# Mutating a nanobody against a DUF1569 protein

The target was a DUF1569 domain-containing protein from Bacteroidota. Its site combined helices with neighbouring loops and presented a mix of aromatic, aliphatic and polar side chains.

Target sequence: MTCHQMICHIGDLFRMAKGEMKAQEYGAIPAGEIHAMARAGKTVPVPKGFDQQKGEGTQPTDFKKDIDTLKQLIDEFNSLPADRIFSPHPYFGNMTKEEWLGLANYHINYHLEQFGV

Starting nanobody (VHH): DVQLQESGGGSVQAGGSLTLSCTASGLVNKDDPMGWYRQAPGKERELIATIFPGGFIIYKDSVQGRFIITRDNTGDNTKSTVTLQMNRLKPEDTAVYYCNTRDIKTNEETWGQGTRVTVSS

This is the structural model for those sequences.
């Protein structure tokens, strides 16, 4: 996944959390299968519809524009109430605002490690 | 019924380490996350770390790289243990630390009674 694709992917995580981008229903894949996929691939697979490497999700356009869009999505998400009920993650189920922010940070940190930063 | 019990709290100088443990006294659904939260006096309870099924972990930013959550579900169907290794402790880490598990379908939470951590400057 390129840096530009990662920016778009992180934006899609916030859209998923807010219910603005439709994700596979939680529970459609039994949790035991999710654990098996994570063990086999050594990472949790990207949810269906969100895999940038398969041409899914919000596609890269202009790098500066897509960064500005991500900044706006982060600002809007941070302004949401801490007790808001978010859309369930396809693999993790209901997550809190802090857990959604943590997932975004995980993706940022994972991408930085891939570049050796 | 699941009951959670924390242990390992105490007083330590800044820069020190502590290990917290959380033992479940009943079956914890392996599909439900377990985690650690903390609450300092006069503040809201805050997430420190969540470990999800399959071993995916989310940390609060300020503890990333200093704290390590682990979960042991091996060998005992009736018991789960979650550990929080806390390194390079700072005075702002002073709080009561709570273990929890959450039903990811209903958001119903089970909490322990807490263990106190005091970090002196």
């Amino acid at each position: 996944m390129t840096c530009h694709q990662m920016i778009c992917h992180i934006g899609d995580l916030f859209r998923m959390a807010k219910g603005e981008m439709k994700a596979q229903e939680y529970g459609a894949i039994p949790a035991g299968e999710i654990h098996a996929m994570a063990r086999a691939g050594k990472t949790v697979p990207v949810p269906k519809g969100f895999d940038q490497q398969k041409g899914e999700g919000t596609q890269p356009t202009d790098f500066k524009k897509d960064i500005d869009t991500l900044k706006q999505l982060i600002d809007e998400f941070n302004s949401l109430p801490a007790d808001r009920i978010f859309s369930p993650h396809p693999y993790f189920g209901n997550m809190t605002k802090e857990e959604w922010l943590g997932l975004a940070n995980y993706h940022i940190n994972y991408h930085l490690e891939q570049f050796g930063v | 019924d699941v009951q959670l019990q924390e242990s390992g709290g105490g007083s330590v100088q800044a820069g020190g380490s502590l290990t917290l443990s959380c033992t479940a006294s009943g079956l914890v659904n392996k599909d439900d996350p377990m985690g650690w939260y903390r609450q300092a006096p006069g503040k809201e309870r805050e997430l420190i770390a969540t470990i999800f099924p399959g071993g995916f972990i989310i940390y609060k930013d300020s503890v990333q790289g200093r704290f390590i959550i682990t979960r042991d579900n091996t060998g005992d169907n009736t018991k789960s243990t979650v550990t929080l290794q806390m390194n390079r402790l700072k005075p702002e880490d002073t709080a009561v630390y709570y273990c929890n598990t959450r039903d990811i379908k209903t958001n119903e939470e089970t909490w322990g009674q807490g263990t106190r951590v005091t970090v002196s400057s």

Residues are numbered sequentially along each chain, without an antibody numbering scheme. All structures and binding outcomes here were predicted by computation, and none was measured. Each mutant was made from, and compared with, the current lead, initially the starting nanobody.

## D31Y/I58G/N107H

Binder Asp31 in CDR1 rested against target Ala31, Ile58 in CDR2 against target Glu99 and Gly102, and Asn107 in CDR3 against target Asn94. The mutant scored far below the current lead and was dropped. It had no reliable predicted pose. Stripping the side chain from position 58 may have left a gap, but any of the mutations could have contributed.

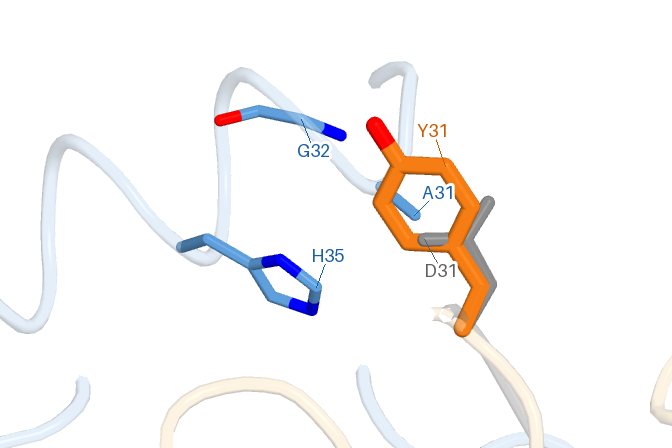
D31Y overlaid on the earlier pose, with the old side chain gray, the new one orange, and target Ala31, Gly32 and His35 blue. In every panel, a dashed line is a polar contact in that particular model; the text follows the consensus of the predictions, so the two can differ.

## P53A/R102N/N107V

Binder Pro53 had no steady contact, and Asn107 touched target Asn94. Arg102 in CDR3 formed a salt bridge with target Glu99 and a hydrogen bond to the backbone of Asn94. This combination scored far below the current lead and could not be placed confidently. Asparagine is short and neutral, so loss of the salt bridge was a plausible cause.

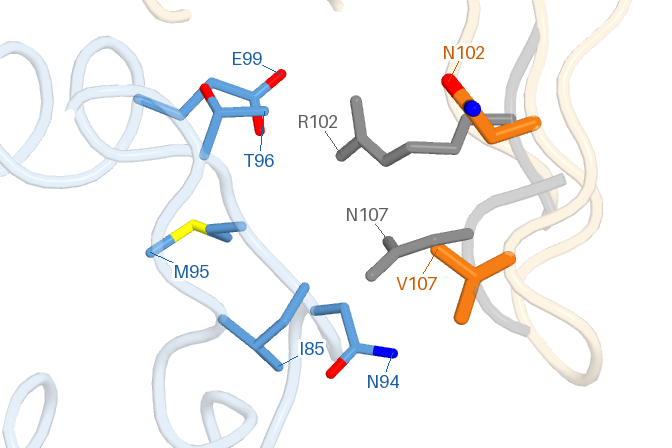
R102N and N107V overlaid on the earlier pose, near target Asn94, Thr96 and Glu99.

## D31N/F52W

Binder Asp31 touched target Ala31, while Phe52 in CDR2 lay against target Phe92, Met95 and Glu99. The mutant scored about level with the current lead and was not kept. Both new residues retained the same partners, suggesting that position 52 had room for a larger ring but gained little from it.

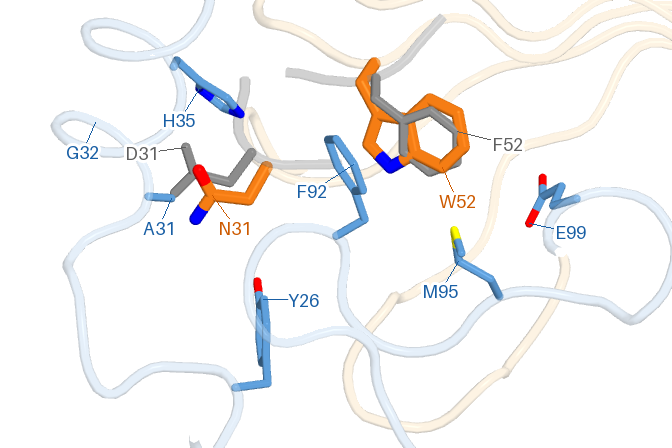
F52W and D31N with target Ala31, Phe92, Met95 and Glu99.

## P53A/F56R

Binder Pro53 lacked a steady partner, whereas Phe56 in CDR2 sat among target Phe92, Leu103 and Tyr106. The pair scored far below the current lead, and no dependable pose emerged. Placing a charged arginine in that hydrophobic patch was probably costly, although P53A was not tested alone.

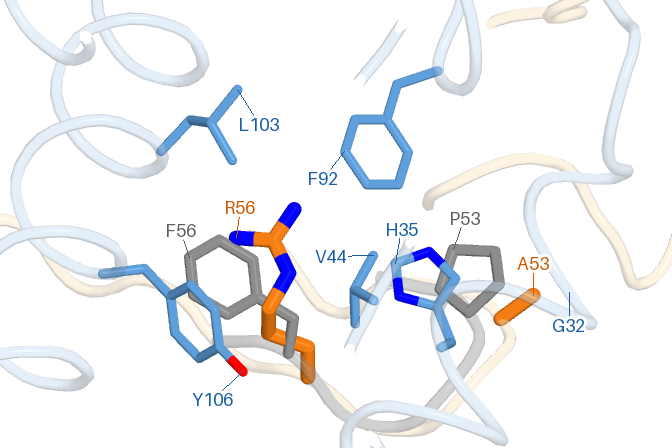
F56R and P53A with target His35, Phe92, Leu103 and Tyr106.

## D31N/I58L

Binder Asp31 contacted target Ala31, and Ile58 lay on the target helix at Glu99 and Gly102. The result scored far below the current lead. There was no trustworthy pose to explain so large a drop from such conservative mutations, particularly as D31N had been tolerated alongside F52W.

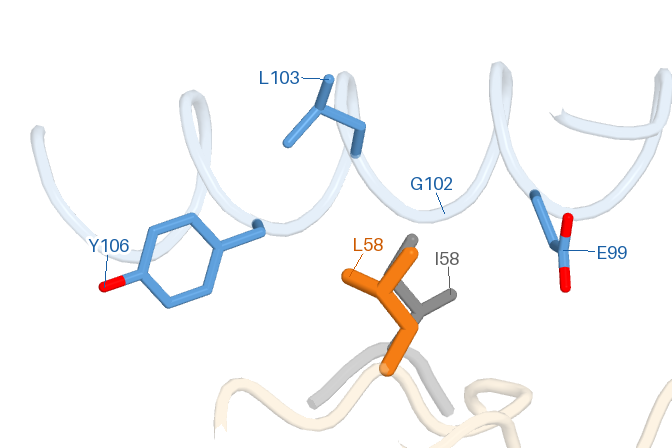
I58L beside target Glu99, Gly102, Leu103 and Tyr106.

## I57P/I58L/I104T

Binder Ile57 made no steady contact, and Ile58 touched target Glu99 and Gly102. Ile104 in CDR3 leaned on target Tyr26 and hydrogen-bonded through its backbone to Asn94. This mutant scored above the current lead and replaced it, carrying all three mutations forward.

Leu58 kept the old partners and also reached target Leu103 and Tyr106, while Pro57 grazed Tyr106. Thr104 hydrogen-bonded to target Tyr26, touched Gly93 and added a backbone-to-backbone bond with Asn94. Broader helix coverage and a hydroxyl able to pair with tyrosine may both have helped. Since I58L had also appeared in the preceding mutant, its value seemed to depend on the accompanying mutations.

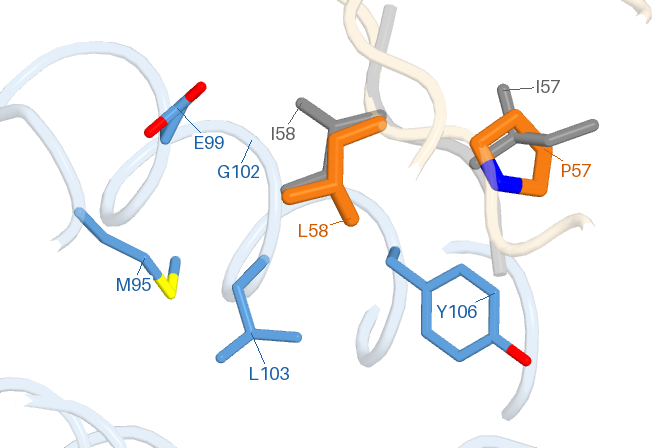
I58L and I57P with target Glu99, Gly102, Leu103 and Tyr106.

## T50N/F52R/R102I

These binder positions converged on target Glu99: Thr50 through a hydrogen bond, Phe52 through packing and Arg102 through its salt bridge. Phe52 also touched target Phe92 and Met95. The mutant scored far below the current lead and lacked a credible pose. An arginine at 52 apparently could not stand in for the one removed from 102, and it may have suited its hydrophobic neighbours poorly.

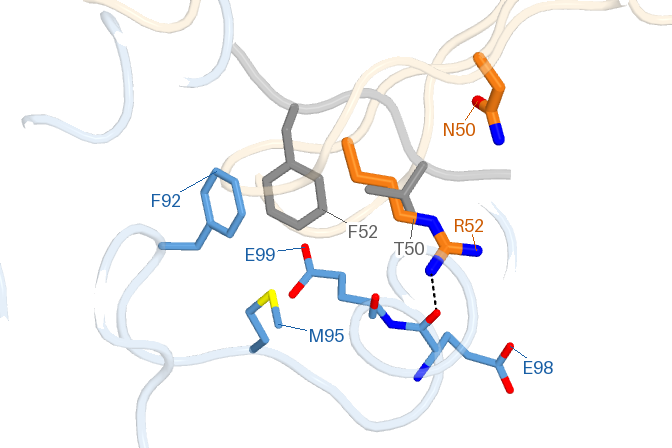
F52R and T50N with target Phe92, Met95, Glu98 and Glu99.

## G54L/F56L

In the current lead, the backbone of binder Gly54 in CDR2 hydrogen-bonded to target His35, and Phe56 contacted target Ala38, Val44 and Phe92. The double mutant scored below the lead and was set aside.

Leu54 touched target Ala38 without the His35 bond, Leu56 met Phe92 and Tyr106, and binder Pro53 gained contact with Phe92. In CDR3, Thr104 lost its hydrogen bond to target Tyr26, and Lys105 lost its packing there. The new CDR2 contacts perhaps came at the expense of the CDR3 fit.

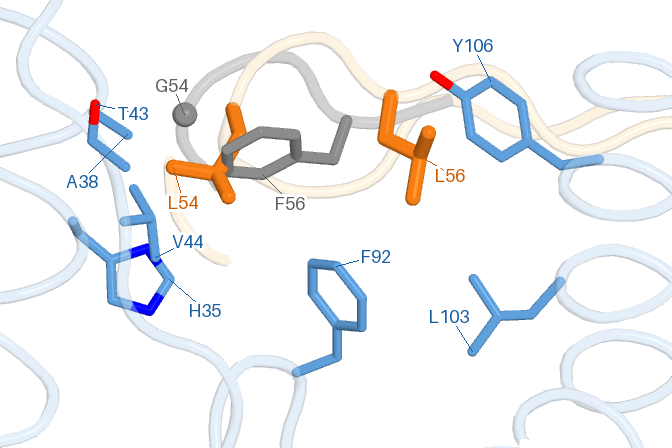
F56L and G54L with target His35, Ala38, Val44, Phe92 and Tyr106.

## D31N/F52P/L58A

Binder Asp31 only brushed target Tyr26 and Ala31. Phe52 covered target Phe92, Met95 and Glu99, and Leu58 lay along the target helix from Glu99 to Tyr106. Together the mutations scored far below the current lead, leaving the pose unresolved. Smaller side chains at 52 and 58 probably gave up packing, and proline may have distorted CDR2.

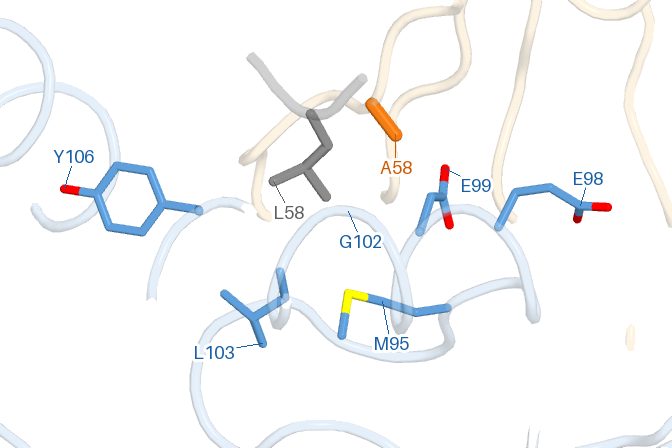
L58A with target Glu99, Gly102, Leu103 and Tyr106.

## F52S/L58Y/R102K

Binder Phe52 and Leu58 covered the surface around target Phe92 and Leu103, while Arg102 engaged target Asn94, Thr96 and Glu99. The mutant scored far below the current lead and could not be positioned reliably. Serine offers little hydrophobic surface, tyrosine may have crowded the helix, and lysine keeps the charge without arginine's hydrogen-bonding geometry. These possibilities could not be separated.

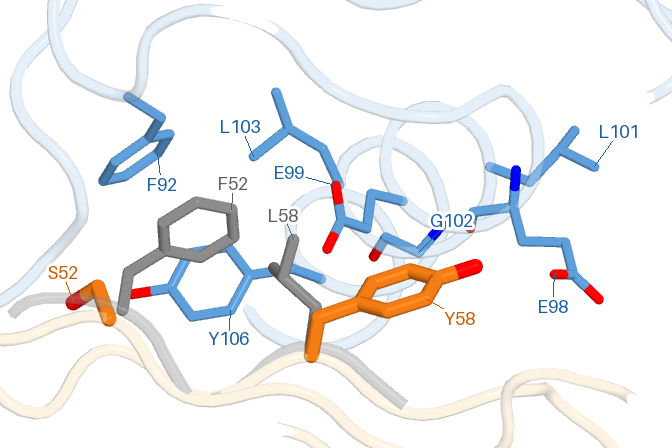
L58Y and F52S overlaid on the earlier pose, near target Phe92, Glu99, Gly102 and Tyr106.

## D31N/G54V/R102T

Binder Asp31 made only glancing contacts, Gly54 bonded to target His35, and Arg102 linked target Asn94 and Glu99. This set scored far below the current lead, with no convincing pose. Threonine's lack of reach and charge was a likely factor, and valine may also have strained the loop at 54.

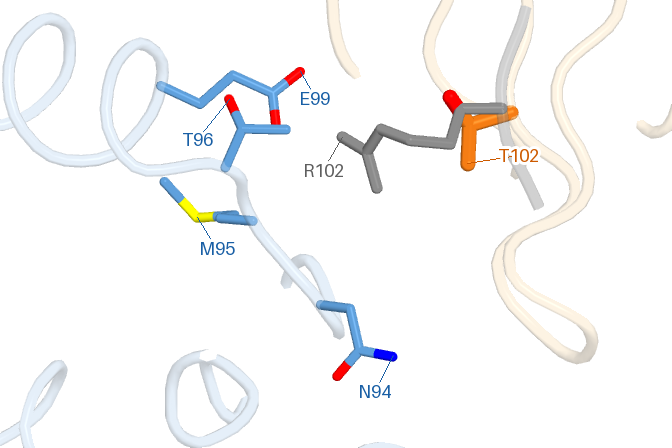
R102T overlaid on the earlier pose, beside target Asn94, Met95, Thr96 and Glu99.

## G54T/R102Y

Binder Gly54 supplied the backbone bond to target His35, and Arg102 the salt bridge to target Glu99. The mutant scored far below the current lead, and its placement was uncertain. Tyrosine's bulk presumably could not replace a positive charge, though the β-branched threonine may have shared responsibility.

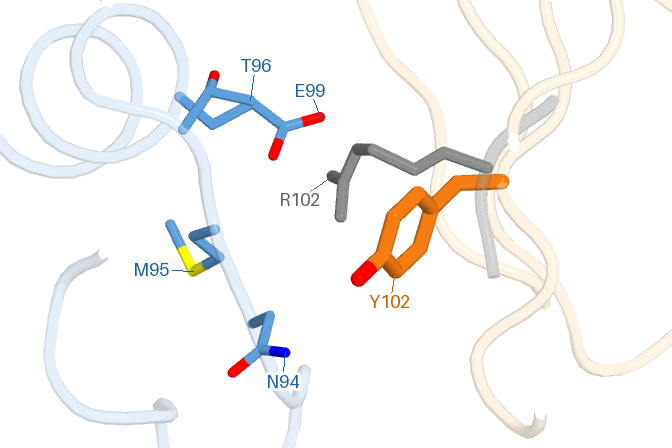
R102Y overlaid on the earlier pose, beside target Asn94, Met95, Thr96 and Glu99.

## D31W/K105Y

Binder Asp31 skimmed target Tyr26 and Ala31. Lys105 in CDR3 rested on the same tyrosine and bonded through its backbone to target Asn94. The pair scored far below the current lead and yielded no reliable pose. Two large rings near Tyr26 might have crowded that edge of the site, but no contacts were available to support this.

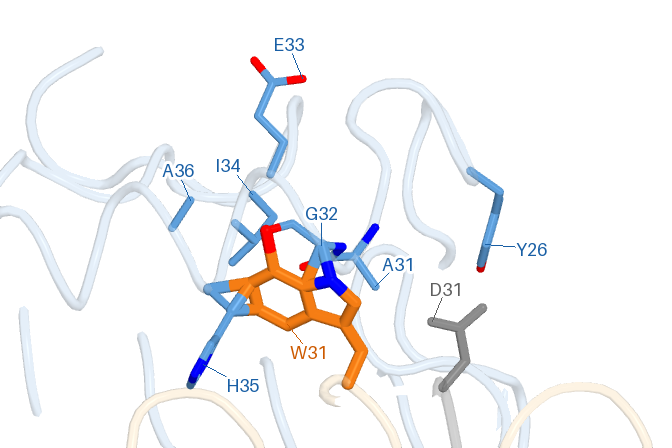
D31W with target Tyr26, Ala31, Ile34 and His35.

## F52H/T104I/K105R

Binder Phe52 touched target Phe92, Met95 and Glu99, while Thr104 and Lys105 both engaged target Tyr26 and Asn94. The mutant scored roughly even with the current lead, which was retained.

His52 lost target Met95, Ile104 traded the Tyr26 hydrogen bond for packing, and Arg105 kept only Tyr26. Backbone bonding to target Asn94 was reduced. The contacts did not explain why these losses cost so little, and the result cautioned against crediting Thr104 alone for the earlier gain.

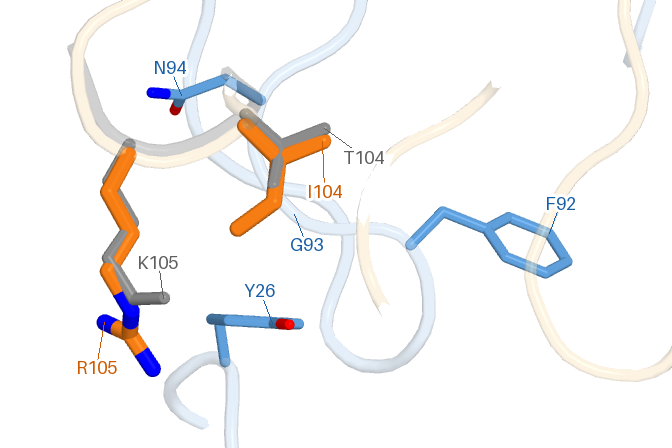
T104I and K105R with target Tyr26, Phe92, Gly93 and Asn94.

## F56W/L58I/R102H

Binder Phe56 contacted target Ala38, Val44 and Phe92, Leu58 lay on the helix around target Leu103, and Arg102 paired with target Glu99. The mutant scored below the current lead and was discarded.

It was modelled in a different pose. Trp56 met target Ile74, Asn105 and Ile108, Ile58 met target Ile7, Phe63 and Ile67, and His102 scarcely reached target Asp68. Losing the salt bridge while enlarging position 56 may have disfavored the original arrangement.

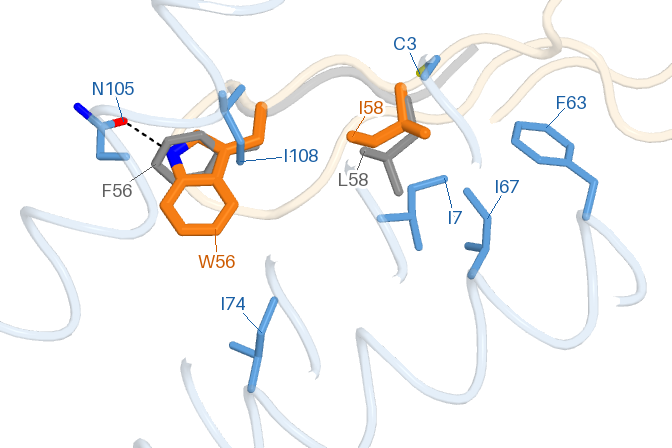
F56W and L58I, with the old binder overlaid on the mutant's pose, near target Ile7, Phe63, Ile67, Ile74 and Asn105.

## F52L/G54L/F56L

In CDR2, Phe52 touched target Phe92, Met95 and Glu99, Gly54 bonded to target His35, and Phe56 contacted target Ala38, Val44 and Phe92. The triple mutant scored above the current lead, and all three leucines were carried forward.

Leu52 kept only target Phe92. Leu54 spread across target Ile34, His35, Ala38 and Val44, and Leu56 met Val44, Phe92 and Tyr106. Binder Asp31 gained a hydrogen bond to target His35, and Pro53 gained contact with Phe92. G54L/F56L had scored below the same lead, so F52L made the difference in this background. The smaller residue at 52 plausibly let the loop settle and seat Leu54 more fully.

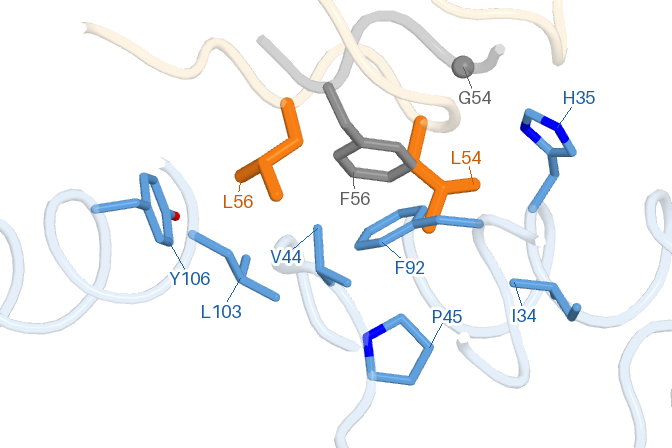
F56L and G54L with target Ile34, His35, Val44, Phe92 and Tyr106.

## T50S/L54I/L56I

Binder Thr50 lightly touched target Glu99. Leu54 covered target Ile34, His35, Ala38 and Val44, and Leu56 contacted Val44, Phe92 and Tyr106. The mutant scored far below the current lead and was not kept.

Ser50 still grazed target Glu99. Ile54 gained target Phe92 but lost Ile34, and neither isoleucine reached Val44. Further away, binder Leu47 lost its packing with target Glu99, and binder Tyr59 and Gln64 lost hydrogen bonds to target Asn105. The altered side-chain shapes may have shifted the whole nanobody, although no single mutation was isolated.

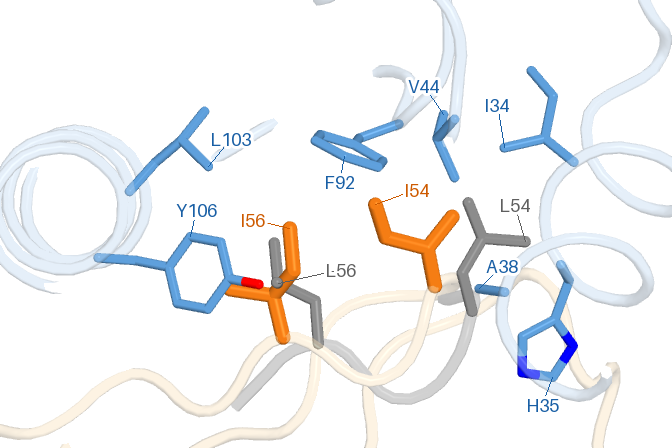
L54I and L56I with target Ile34, His35, Ala38, Val44 and Phe92.

## P53S/L56I

Binder Pro53 rested on target Phe92, and Leu56 on target Val44, Phe92 and Tyr106. This mutant scored above the current lead, and both mutations were kept.

Ile56 retained the same partners, while Ser53 only brushed target Tyr91 and Phe92, so the contacts offered no clear explanation. Removing proline may have relaxed the loop. Isoleucine was evidently acceptable at 56 here, which pointed to T50S, L54I or the combination as the cause of the preceding drop.

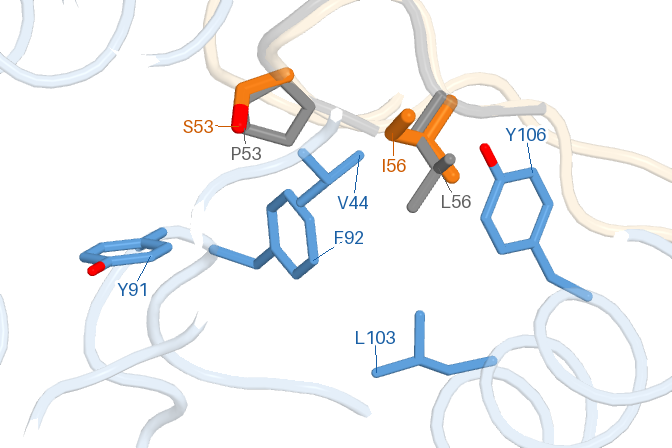
L56I and P53S with target Val44, Tyr91, Phe92 and Tyr106.

## F52L/P53S/G54L/F56I/I57P/I58L/I104T

These accumulated mutations defined the best design. It scored far above the starting nanobody, and its interface was predicted with moderate confidence.

Final sequence: DVQLQESGGGSVQAGGSLTLSCTASGLVNKDDPMGWYRQAPGKERELIATILSLGIPLYKDSVQGRFIITRDNTGDNTKSTVTLQMNRLKPEDTAVYYCNTRDTKTNEETWGQGTRVTVSS

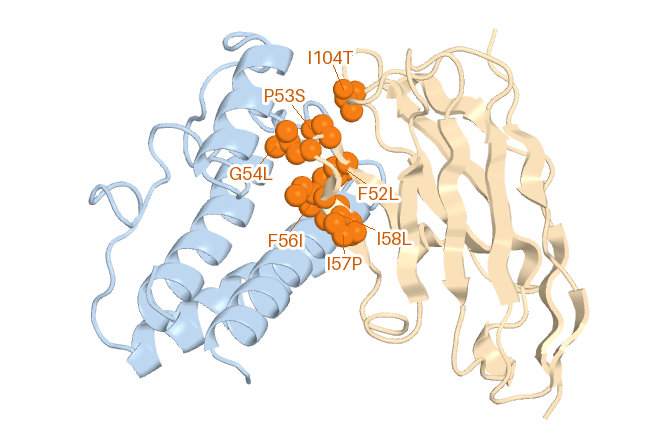
The whole final complex, with the target pale blue, the binder pale orange and side chains that differ from the start as orange spheres.

## What the target wanted from a binder

The predictions favored an aliphatic CDR2 face. Binder Leu52, Leu54 and Ile56 gathered around target Phe92, with Leu54 extending to Ile34, His35 and Ala38, and Ile56 to Val44 and Tyr106. Binder Leu58 covered the helix at target Glu99, Gly102 and Leu103. These positions appeared coupled: leucines at 54 and 56 were favored only once 52 was also leucine.

Polar contacts bordered this patch. The predictions favored keeping arginine at binder 102, paired with target Glu99 and the Asn94 backbone. Every mutant replacing it scored lower, though none changed it alone. Binder Thr104 and Lys105 engaged target Tyr26 and Asn94, with isoleucine and arginine tolerated there in one combination. Binder Asp31 bonded to target His35, framework Leu47 met target Glu98 and Glu99, and binder Tyr59, Asp61 and Gln64 bonded to target Asn105.

The predictions disfavored combinations containing arginine at binder 52 or 56, serine or proline at 52, β-branched residues at 54, very small or aromatic residues at 58, or large aromatics at 31. Even exchanges between leucine and isoleucine appeared in both gains and losses, so their effect on predicted binding was best judged together with their neighbours.